# Fitting an antibody to the helix and acidic loop of HesB

A glutamate sits on a loop just past a helix in HesB, an Fe-S cluster assembly protein from Actinomycetes. Around it lies the site addressed by the antibody Fv studied here.

Target sequence: MTLTEQASTVVKAISAQATESESGGLRIAVDGDAADFSISVVPAAEPSDTLVENDGARVFLDPSAAEALSEAVLDADVEDDGAVRFSVGTAS

Starting design: VH: EVQLVQSGAEVKKPGASVKVSCKASGYTFTDYAYHWVRQAPGQGLEWIGYIIPKWRFTTYARKFQGRVTMTADTSTSTVYMELSSLRSEDTAVYYCARGDGEDGQLEYYWGQGTLVTVSS VL: DVQVTQSPSSLSASVGDRVTITCRSSQSLKYSGGSKYLSWYLHKPGKAPQLLIYETSNRASGVPDRFSGSGSGTDFTLTISSLQPEDFATYYCQQAYGIERTFGQGTKVEIK

Structure prediction before any mutation:
């Protein structure tokens, strides 16, 4: 997985606001068998997580997410109301 | 002076919704996460979730997922928590609290609490 | 999800007593930098909760030094070295290691 510049910026900011941990980051996990991914901020990676780091931004992938998203790109878009939404794209 | 001022007490019927507000003052509103915690009569503290107003990023406790919505209005420095499909066990004092900010401050500041009573 | 369990649920003590409250986590709160994800709160009826201890052992601003926290991994302790009249309250531990923050069920400290 790679991060866009915008995703790296947002991940750093959200991690700092959601947790005190300097080791914190955005965790992506498989949510059941529905092929949906859950996104949360955590203070540290789980032992089995794959770490993706870019310019101080940390993303942790559970084993299933790491397999599914190995070639994916994480992006963050600013919506019209100022909200940020994460998206995961694949090369197609 | 850091202050969190919550909206007044509410009485609701089962099945209704409630929206509690929490107005922040005395600091830069968007630098912090805001948490909601409740206490039902005779019970302990229960964490509901948080919102980061700058990014409108939310995380909810699994128990409340699907029934709670947190929003923010940066122009008024106010966060909101809406709880739907109310039941009698949702009767509680609801607190907002400022979490840690980007500057590494480690203290929570708490609102005064809002009593929500759910009765027929 | 990470759960925390306090012991005891309540206790009776006199002014001047040493009080110890324990908090046990369902999984280790340890990361490479130590155990930083456990806090202690004091709560009195009609008042907002008050932070006492953050990051396992650090006293919050204005908290007297009779309050101390310790522990690592799964086992954590709040100690009040000499109980004062204002210390009769309910105490909660809170973990912030998992995605959800969870409180212990509380320990009510009552006058004997």

All structures and binding outcomes below were computed, and none was measured in an experiment. Antibody residues are labeled heavy or light and numbered sequentially along each chain; unlabeled residues belong to the target. Each mutant was built on, and compared with, the best design so far, called the working design.

At the start, CDR-H2 covered the helix around Ile14 and the neighboring strands, CDR-H3 faced the loop glutamate, Glu20, and the light chain lay along Ser40 to Ala44.

## The edges of the site

The first mutant combined heavy Arg56→Gly with light Tyr31→Arg. The arginine had hydrogen-bonded to the Asp81 backbone and rested on Ala83, while the tyrosine lay against Ser23 and Ala44. In the model, the pair appeared to impair binding. No reliable pose emerged, so neither swap could be singled out.

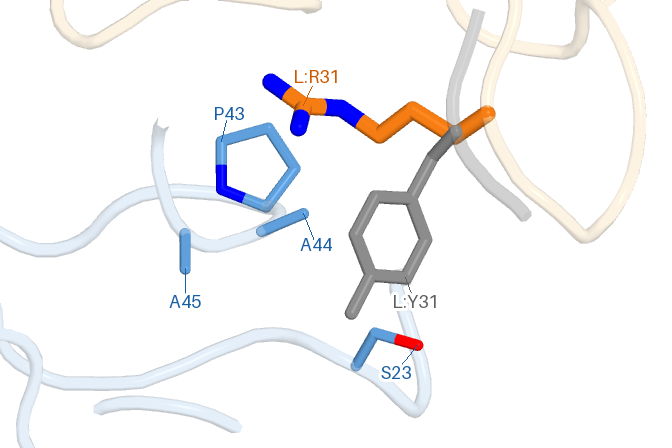
Light Tyr31→Arg near Ser23 and Ala44, with the old side chain gray, the new one orange and target residues blue. Only one of the repeated predictions is pictured each time, with dashes for its possible hydrogen bonds; the description keeps to bonds found in a majority of the models.

Next came heavy Asp31→Glu and light Tyr97→Trp. The aspartate's backbone had bonded to Gln17, and the tyrosine had grazed Pro43. With both swaps made, the antibody was predicted to grip more tightly, and this became the working design. The tryptophan settled against Pro43, a common pairing of rings that may have outweighed lost heavy-chain contacts with Gln17 and Glu20, though neither swap was tested alone.

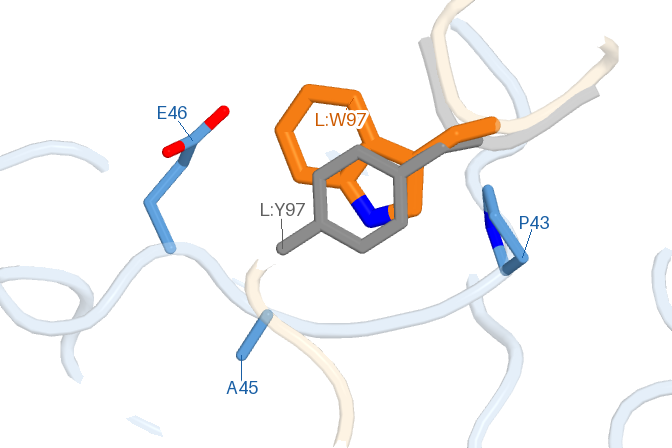
Light Tyr97→Trp beside Pro43, Ala45 and Glu46.

## The heavy chain at Gln17 and Glu20

Heavy Leu106→Lys replaced a side chain packed against Glu20. Carrying it, the antibody was expected to bind worse than the working design. The lysine hardly reached the glutamate, suggesting that packing was surrendered without a salt bridge in return.

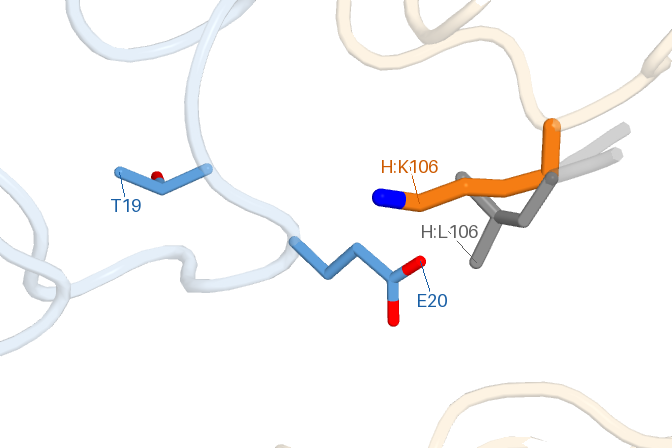
Heavy Leu106→Lys near Thr19 and Glu20, with the old antibody laid onto the new pose.

Heavy Glu31→Arg and heavy Asp100→Ser removed acids that skimmed Gln17 and Glu20, respectively. Modeled together, they seemed to leave binding unchanged and were not kept. The arginine's backbone bonded to Gln17, the serine touched both target residues, and heavy Tyr108 bonded to Glu20. Extra contacts alone did not ensure a better prediction.

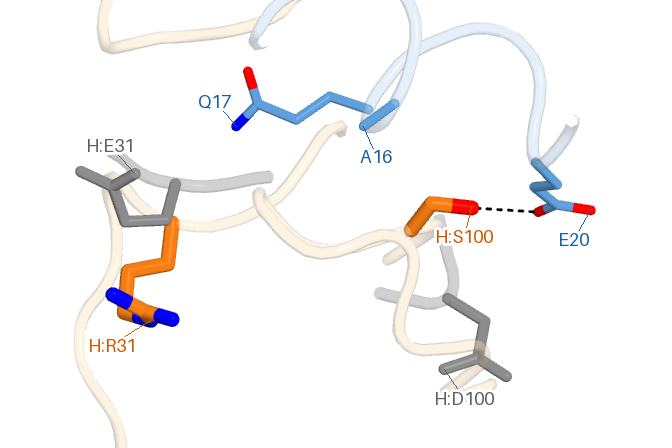
Heavy Asp100→Ser and heavy Glu31→Arg near Gln17 and Glu20, with the old antibody laid onto the new pose.

## CDR-L3 along Ser40 to Pro43

Light Gly98→Trp added bulk where the glycine had only brushed Pro43. With this swap, the predicted grip loosened. The ring reached Arg27, Val42 and Glu46, so the contacts did not explain the result; perhaps the loop needed glycine's flexibility.

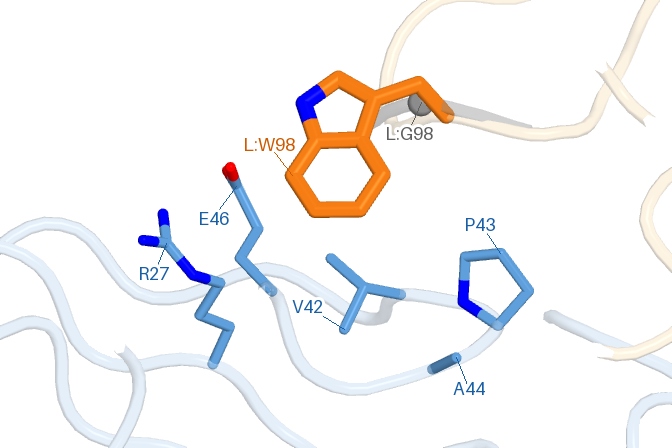
Light Gly98→Trp among Arg27, Val42 and Glu46.

Heavy Leu106→Glu and light Ile99→Asn replaced hydrophobic residues resting on Glu20 and Ser40, respectively. This mutant was computed to bind worse. The asparagine still met Ser40, but the new glutamate sat close to Glu20, making charge repulsion a plausible contributor.

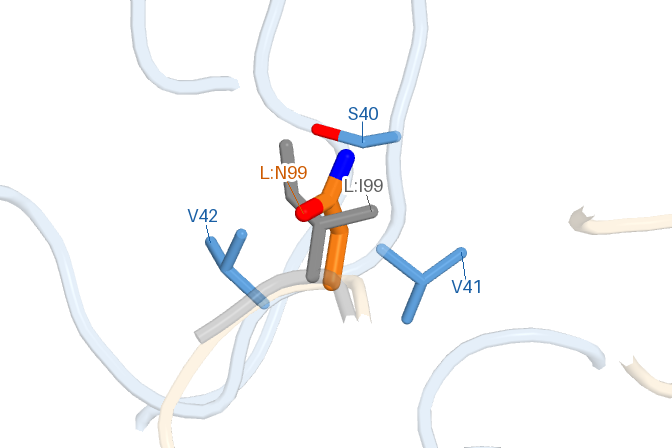
Light Ile99→Asn beside Ser40, Val41 and Val42.

Light Ile99→Ser then changed the residue against Ser40 by itself. In the model it appeared to enhance binding, and it joined the working design. The serine only skimmed Ser40, Val41 and Val42, and light Tyr37 lost its hydrogen bond to Ser21. The contacts offered no explanation, although a smaller side chain may have eased crowding.

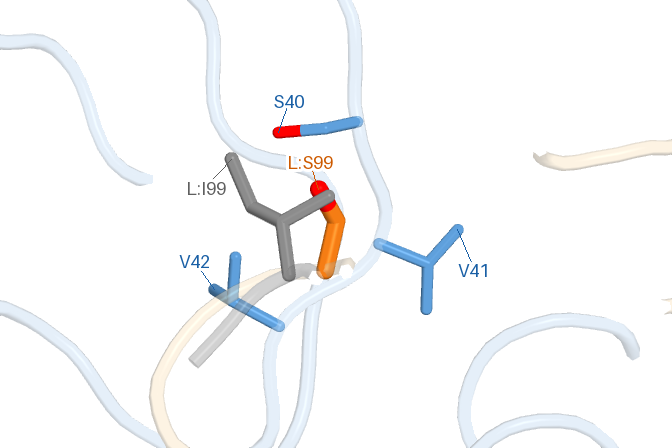
Light Ile99→Ser beside Ser40, Val41 and Val42.

## The hydrophobic patch and neighboring loops

Heavy Phe57→Leu was paired with light Tyr37→His. The phenylalanine had nestled among Ile14, Val41 and Phe86, and the tyrosine against Pro43. Once both were swapped, the predicted grip was far looser. The complex could not be placed with confidence, but smaller side chains might have left these nonpolar surfaces poorly covered.

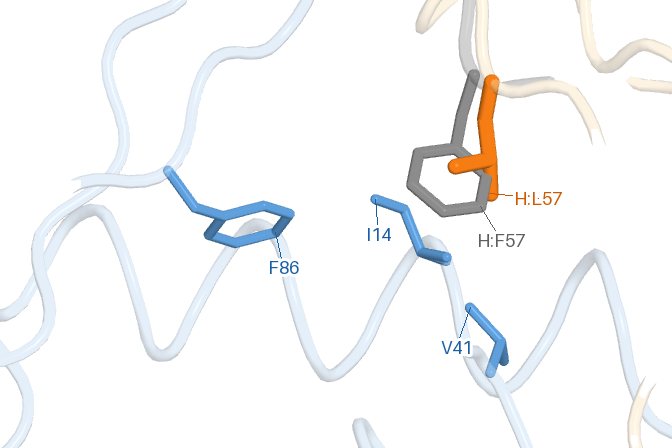
Heavy Phe57→Leu with Ile14, Val41 and Phe86.

Heavy Gly101→Tyr came with light Trp97→Asp. The glycine had scarcely met Glu20, while the tryptophan by then lay on Ala44. Carrying both, the antibody was predicted to bind far better and became the working design. The tyrosine spread across Glu20, Ser21 and Glu22, and the aspartate grazed Pro43. Light Lys30 gained a salt bridge to Glu46 and light Tyr37 regained its bond to Ser21, though light Tyr31 lost one to Ser23. Covering the acidic loop with an uncharged ring probably helped, but the swaps were not separated.

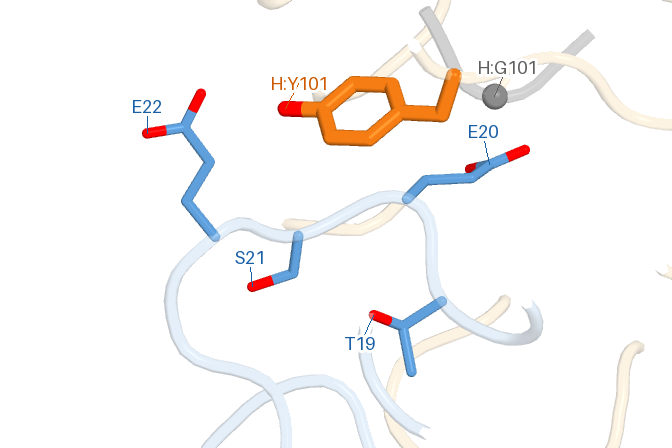
Heavy Gly101→Tyr along the target loop from Thr19 to Glu22.

Heavy Tyr101→Leu and light Ser99→Tyr took the ring off that loop and put one where serine skimmed Ser40 to Val42. The modeled combination appeared to impair binding severely. Without a trustworthy pose, lost loop coverage and crowding at the strand remained guesses.

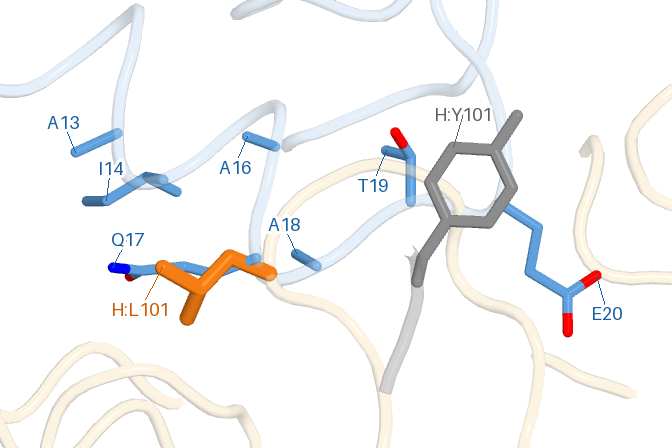
Heavy Tyr101→Leu near Gln17, Thr19 and Glu20, with the mutant laid onto the earlier design's pose.

## CDR-H2 between helix and strands

Heavy Arg56→Gln altered the residue lying on Ala83. After this swap, the antibody was expected to hold on more loosely. Glutamine kept that contact, but heavy Phe57 lost Phe86, heavy Tyr101 lost Glu22 and light Tyr37 lost Ala44. The arginine may have helped seat the wider interface.

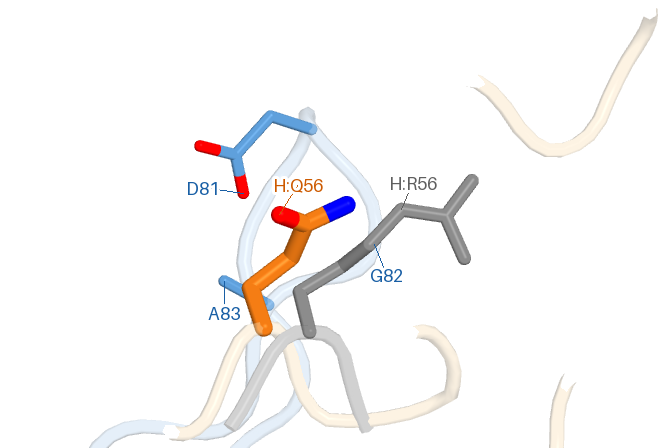
Heavy Arg56→Gln beside Asp81, Gly82 and Ala83.

Heavy Arg56→Ser revisited the Ala83 contact, together with heavy Gly104→Lys at a position just touching Glu22. This mutant was computed to bind far worse. The serine stayed on Ala83 and the lysine formed a salt bridge with Glu22, yet heavy Ile52, Phe57 and Tyr101 lost their respective contacts with Ile14, Phe86 and Glu22. The new charge pair apparently could not repay the lost packing.

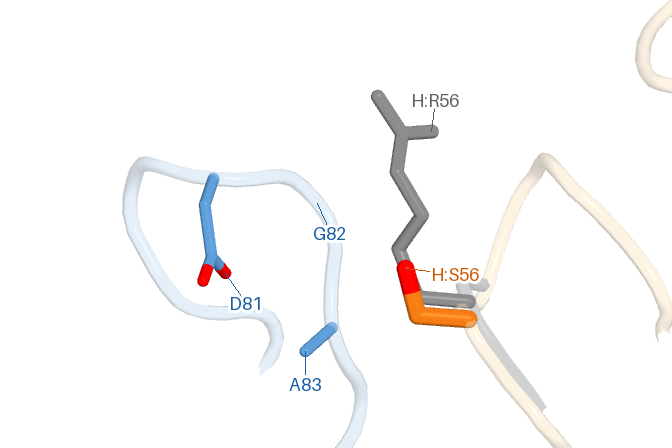
Heavy Arg56→Ser beside Asp81, Gly82 and Ala83.

Heavy Phe57→Trp enlarged the ring among Ile14, Val41 and Phe86. Modeled binding appeared unaffected, and phenylalanine was retained. Tryptophan kept the same partners while heavy Ile52 lost Ile14, suggesting that the patch tolerated a larger aromatic without rewarding it.

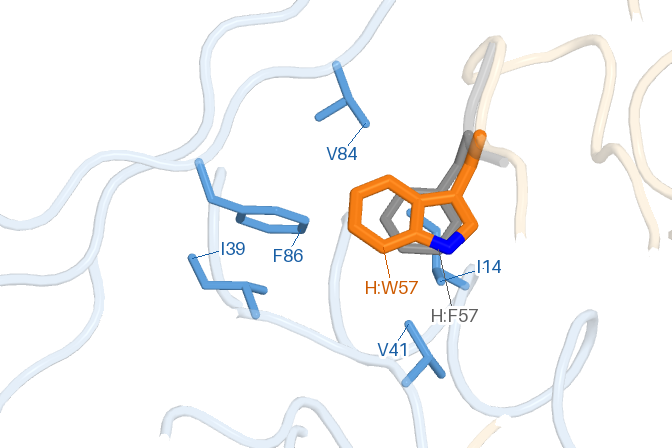
Heavy Phe57→Trp among Ile14, Val41 and Phe86.

Heavy Trp55→Tyr was combined with heavy Tyr101→Leu. The tryptophan had contacted Val10, Ala13, Ile14, Val78 and Val84, with hydrogen bonds to Gln17 and the Val84 backbone; the tyrosine had covered Glu20 to Glu22. With both changed, the predicted grip weakened greatly. Heavy Tyr55 kept the backbone bond but lost Val78 and the Gln17 bond, while the leucine lay on Gln17, Thr19 and Glu20. Reduced reach at either position could have been responsible.

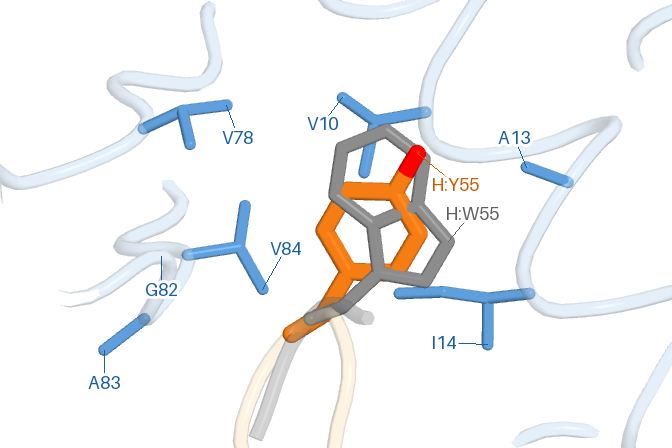
Heavy Trp55→Tyr among Val10, Ile14, Val78 and Val84.

## Where the helix meets the loop

Heavy Tyr101→Glu and light Tyr37→Leu replaced the ring over Glu20 to Glu22 and another that touched Ala44 and bonded to Ser21 and the Pro43 backbone. Carrying these, the antibody was predicted to bind worse. The glutamate found no stable partner, perhaps repelled by the acidic loop. The leucine, lacking a hydroxyl, kept only its packing against Pro43.

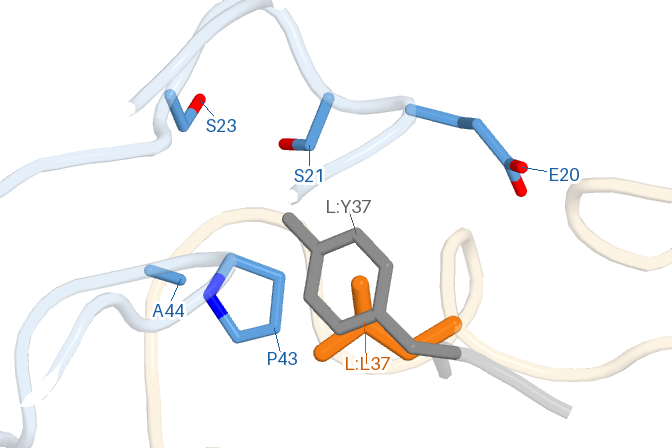
Light Tyr37→Leu near Ser21, Pro43 and Ala44.

Heavy Ile52→Leu reshaped a residue against Ile14, Gln17 and Ala18, while heavy Tyr101→Ile replaced the ring on the acidic loop. In the model, binding appeared to fall sharply. The leucine kept its predecessor's partners, but the new isoleucine made no lasting contact and light Tyr37 lost its packing on Ser21. Uncovering the loop seemed the likelier cause, though it was not isolated.

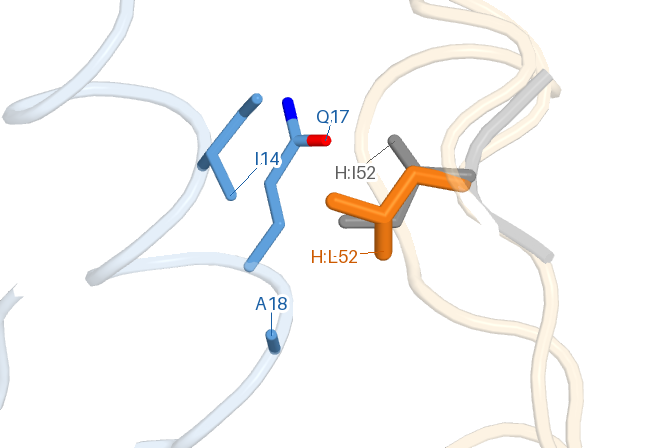
Heavy Ile52→Leu against Ile14, Gln17 and Ala18.

Heavy Ala33→Leu was joined by light Tyr54→Lys in the framework. The alanine had lightly touched Gln17 and Ala18, and the tyrosine Glu20. Once these swaps were made, the expected grip was far looser. The leucine gained no contact, the lysine found no steady partner, and the pose shifted. Heavy Tyr101 lost Glu20 and Glu22, while heavy Asp103 and light Glu55 came near the like-charged Glu20. Either swap might have unseated the antibody.

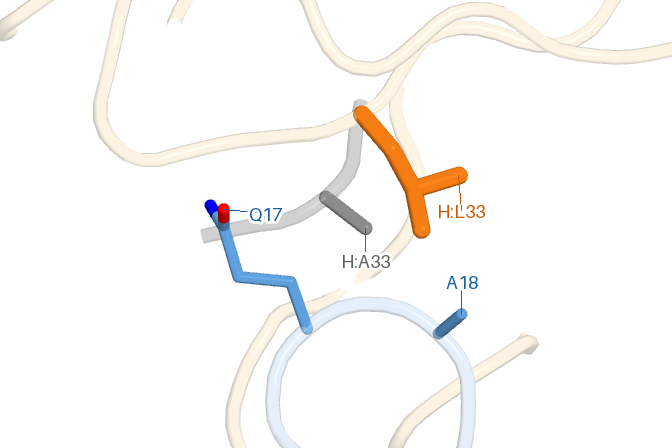
Heavy Ala33→Leu beside Gln17 and Ala18.

## The whole interface

The best design carried heavy Asp31→Glu, heavy Gly101→Tyr, light Tyr97→Asp and light Ile99→Ser. Its interface was modeled with confidence, and it was predicted to bind far better than the start.

Final design: VH: EVQLVQSGAEVKKPGASVKVSCKASGYTFTEYAYHWVRQAPGQGLEWIGYIIPKWRFTTYARKFQGRVTMTADTSTSTVYMELSSLRSEDTAVYYCARGDYEDGQLEYYWGQGTLVTVSS VL: DVQVTQSPSSLSASVGDRVTITCRSSQSLKYSGGSKYLSWYLHKPGKAPQLLIYETSNRASGVPDRFSGSGSGTDFTLTISSLQPEDFATYYCQQADGSERTFGQGTKVEIK

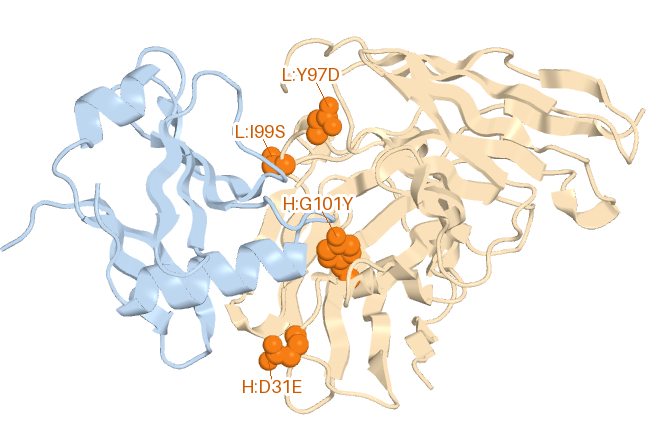
The final complex, with the target pale blue, the antibody pale orange and side chains that differ from the start as orange spheres.

The predictions favored a hydrophobic core around Ile14, built from heavy Trp55, heavy Ile52 and an aromatic at heavy 57, with heavy Arg56 alongside on Ala83. On the acidic loop they favored uncharged coverage by heavy Tyr101 and heavy Leu106. The preferred light chain offered hydrogen bonds from light Tyr37, a salt bridge from light Lys30 to Glu46, and small residues at light 98 and 99. Several of these preferences rested on paired swaps.

The predictions argued against shrinking the central aromatics, adding bulk at light 98 or 99, and placing new acids near Glu20. Nor was opposite charge enough: every mutant that introduced a lysine by the acidic loop was predicted to bind worse.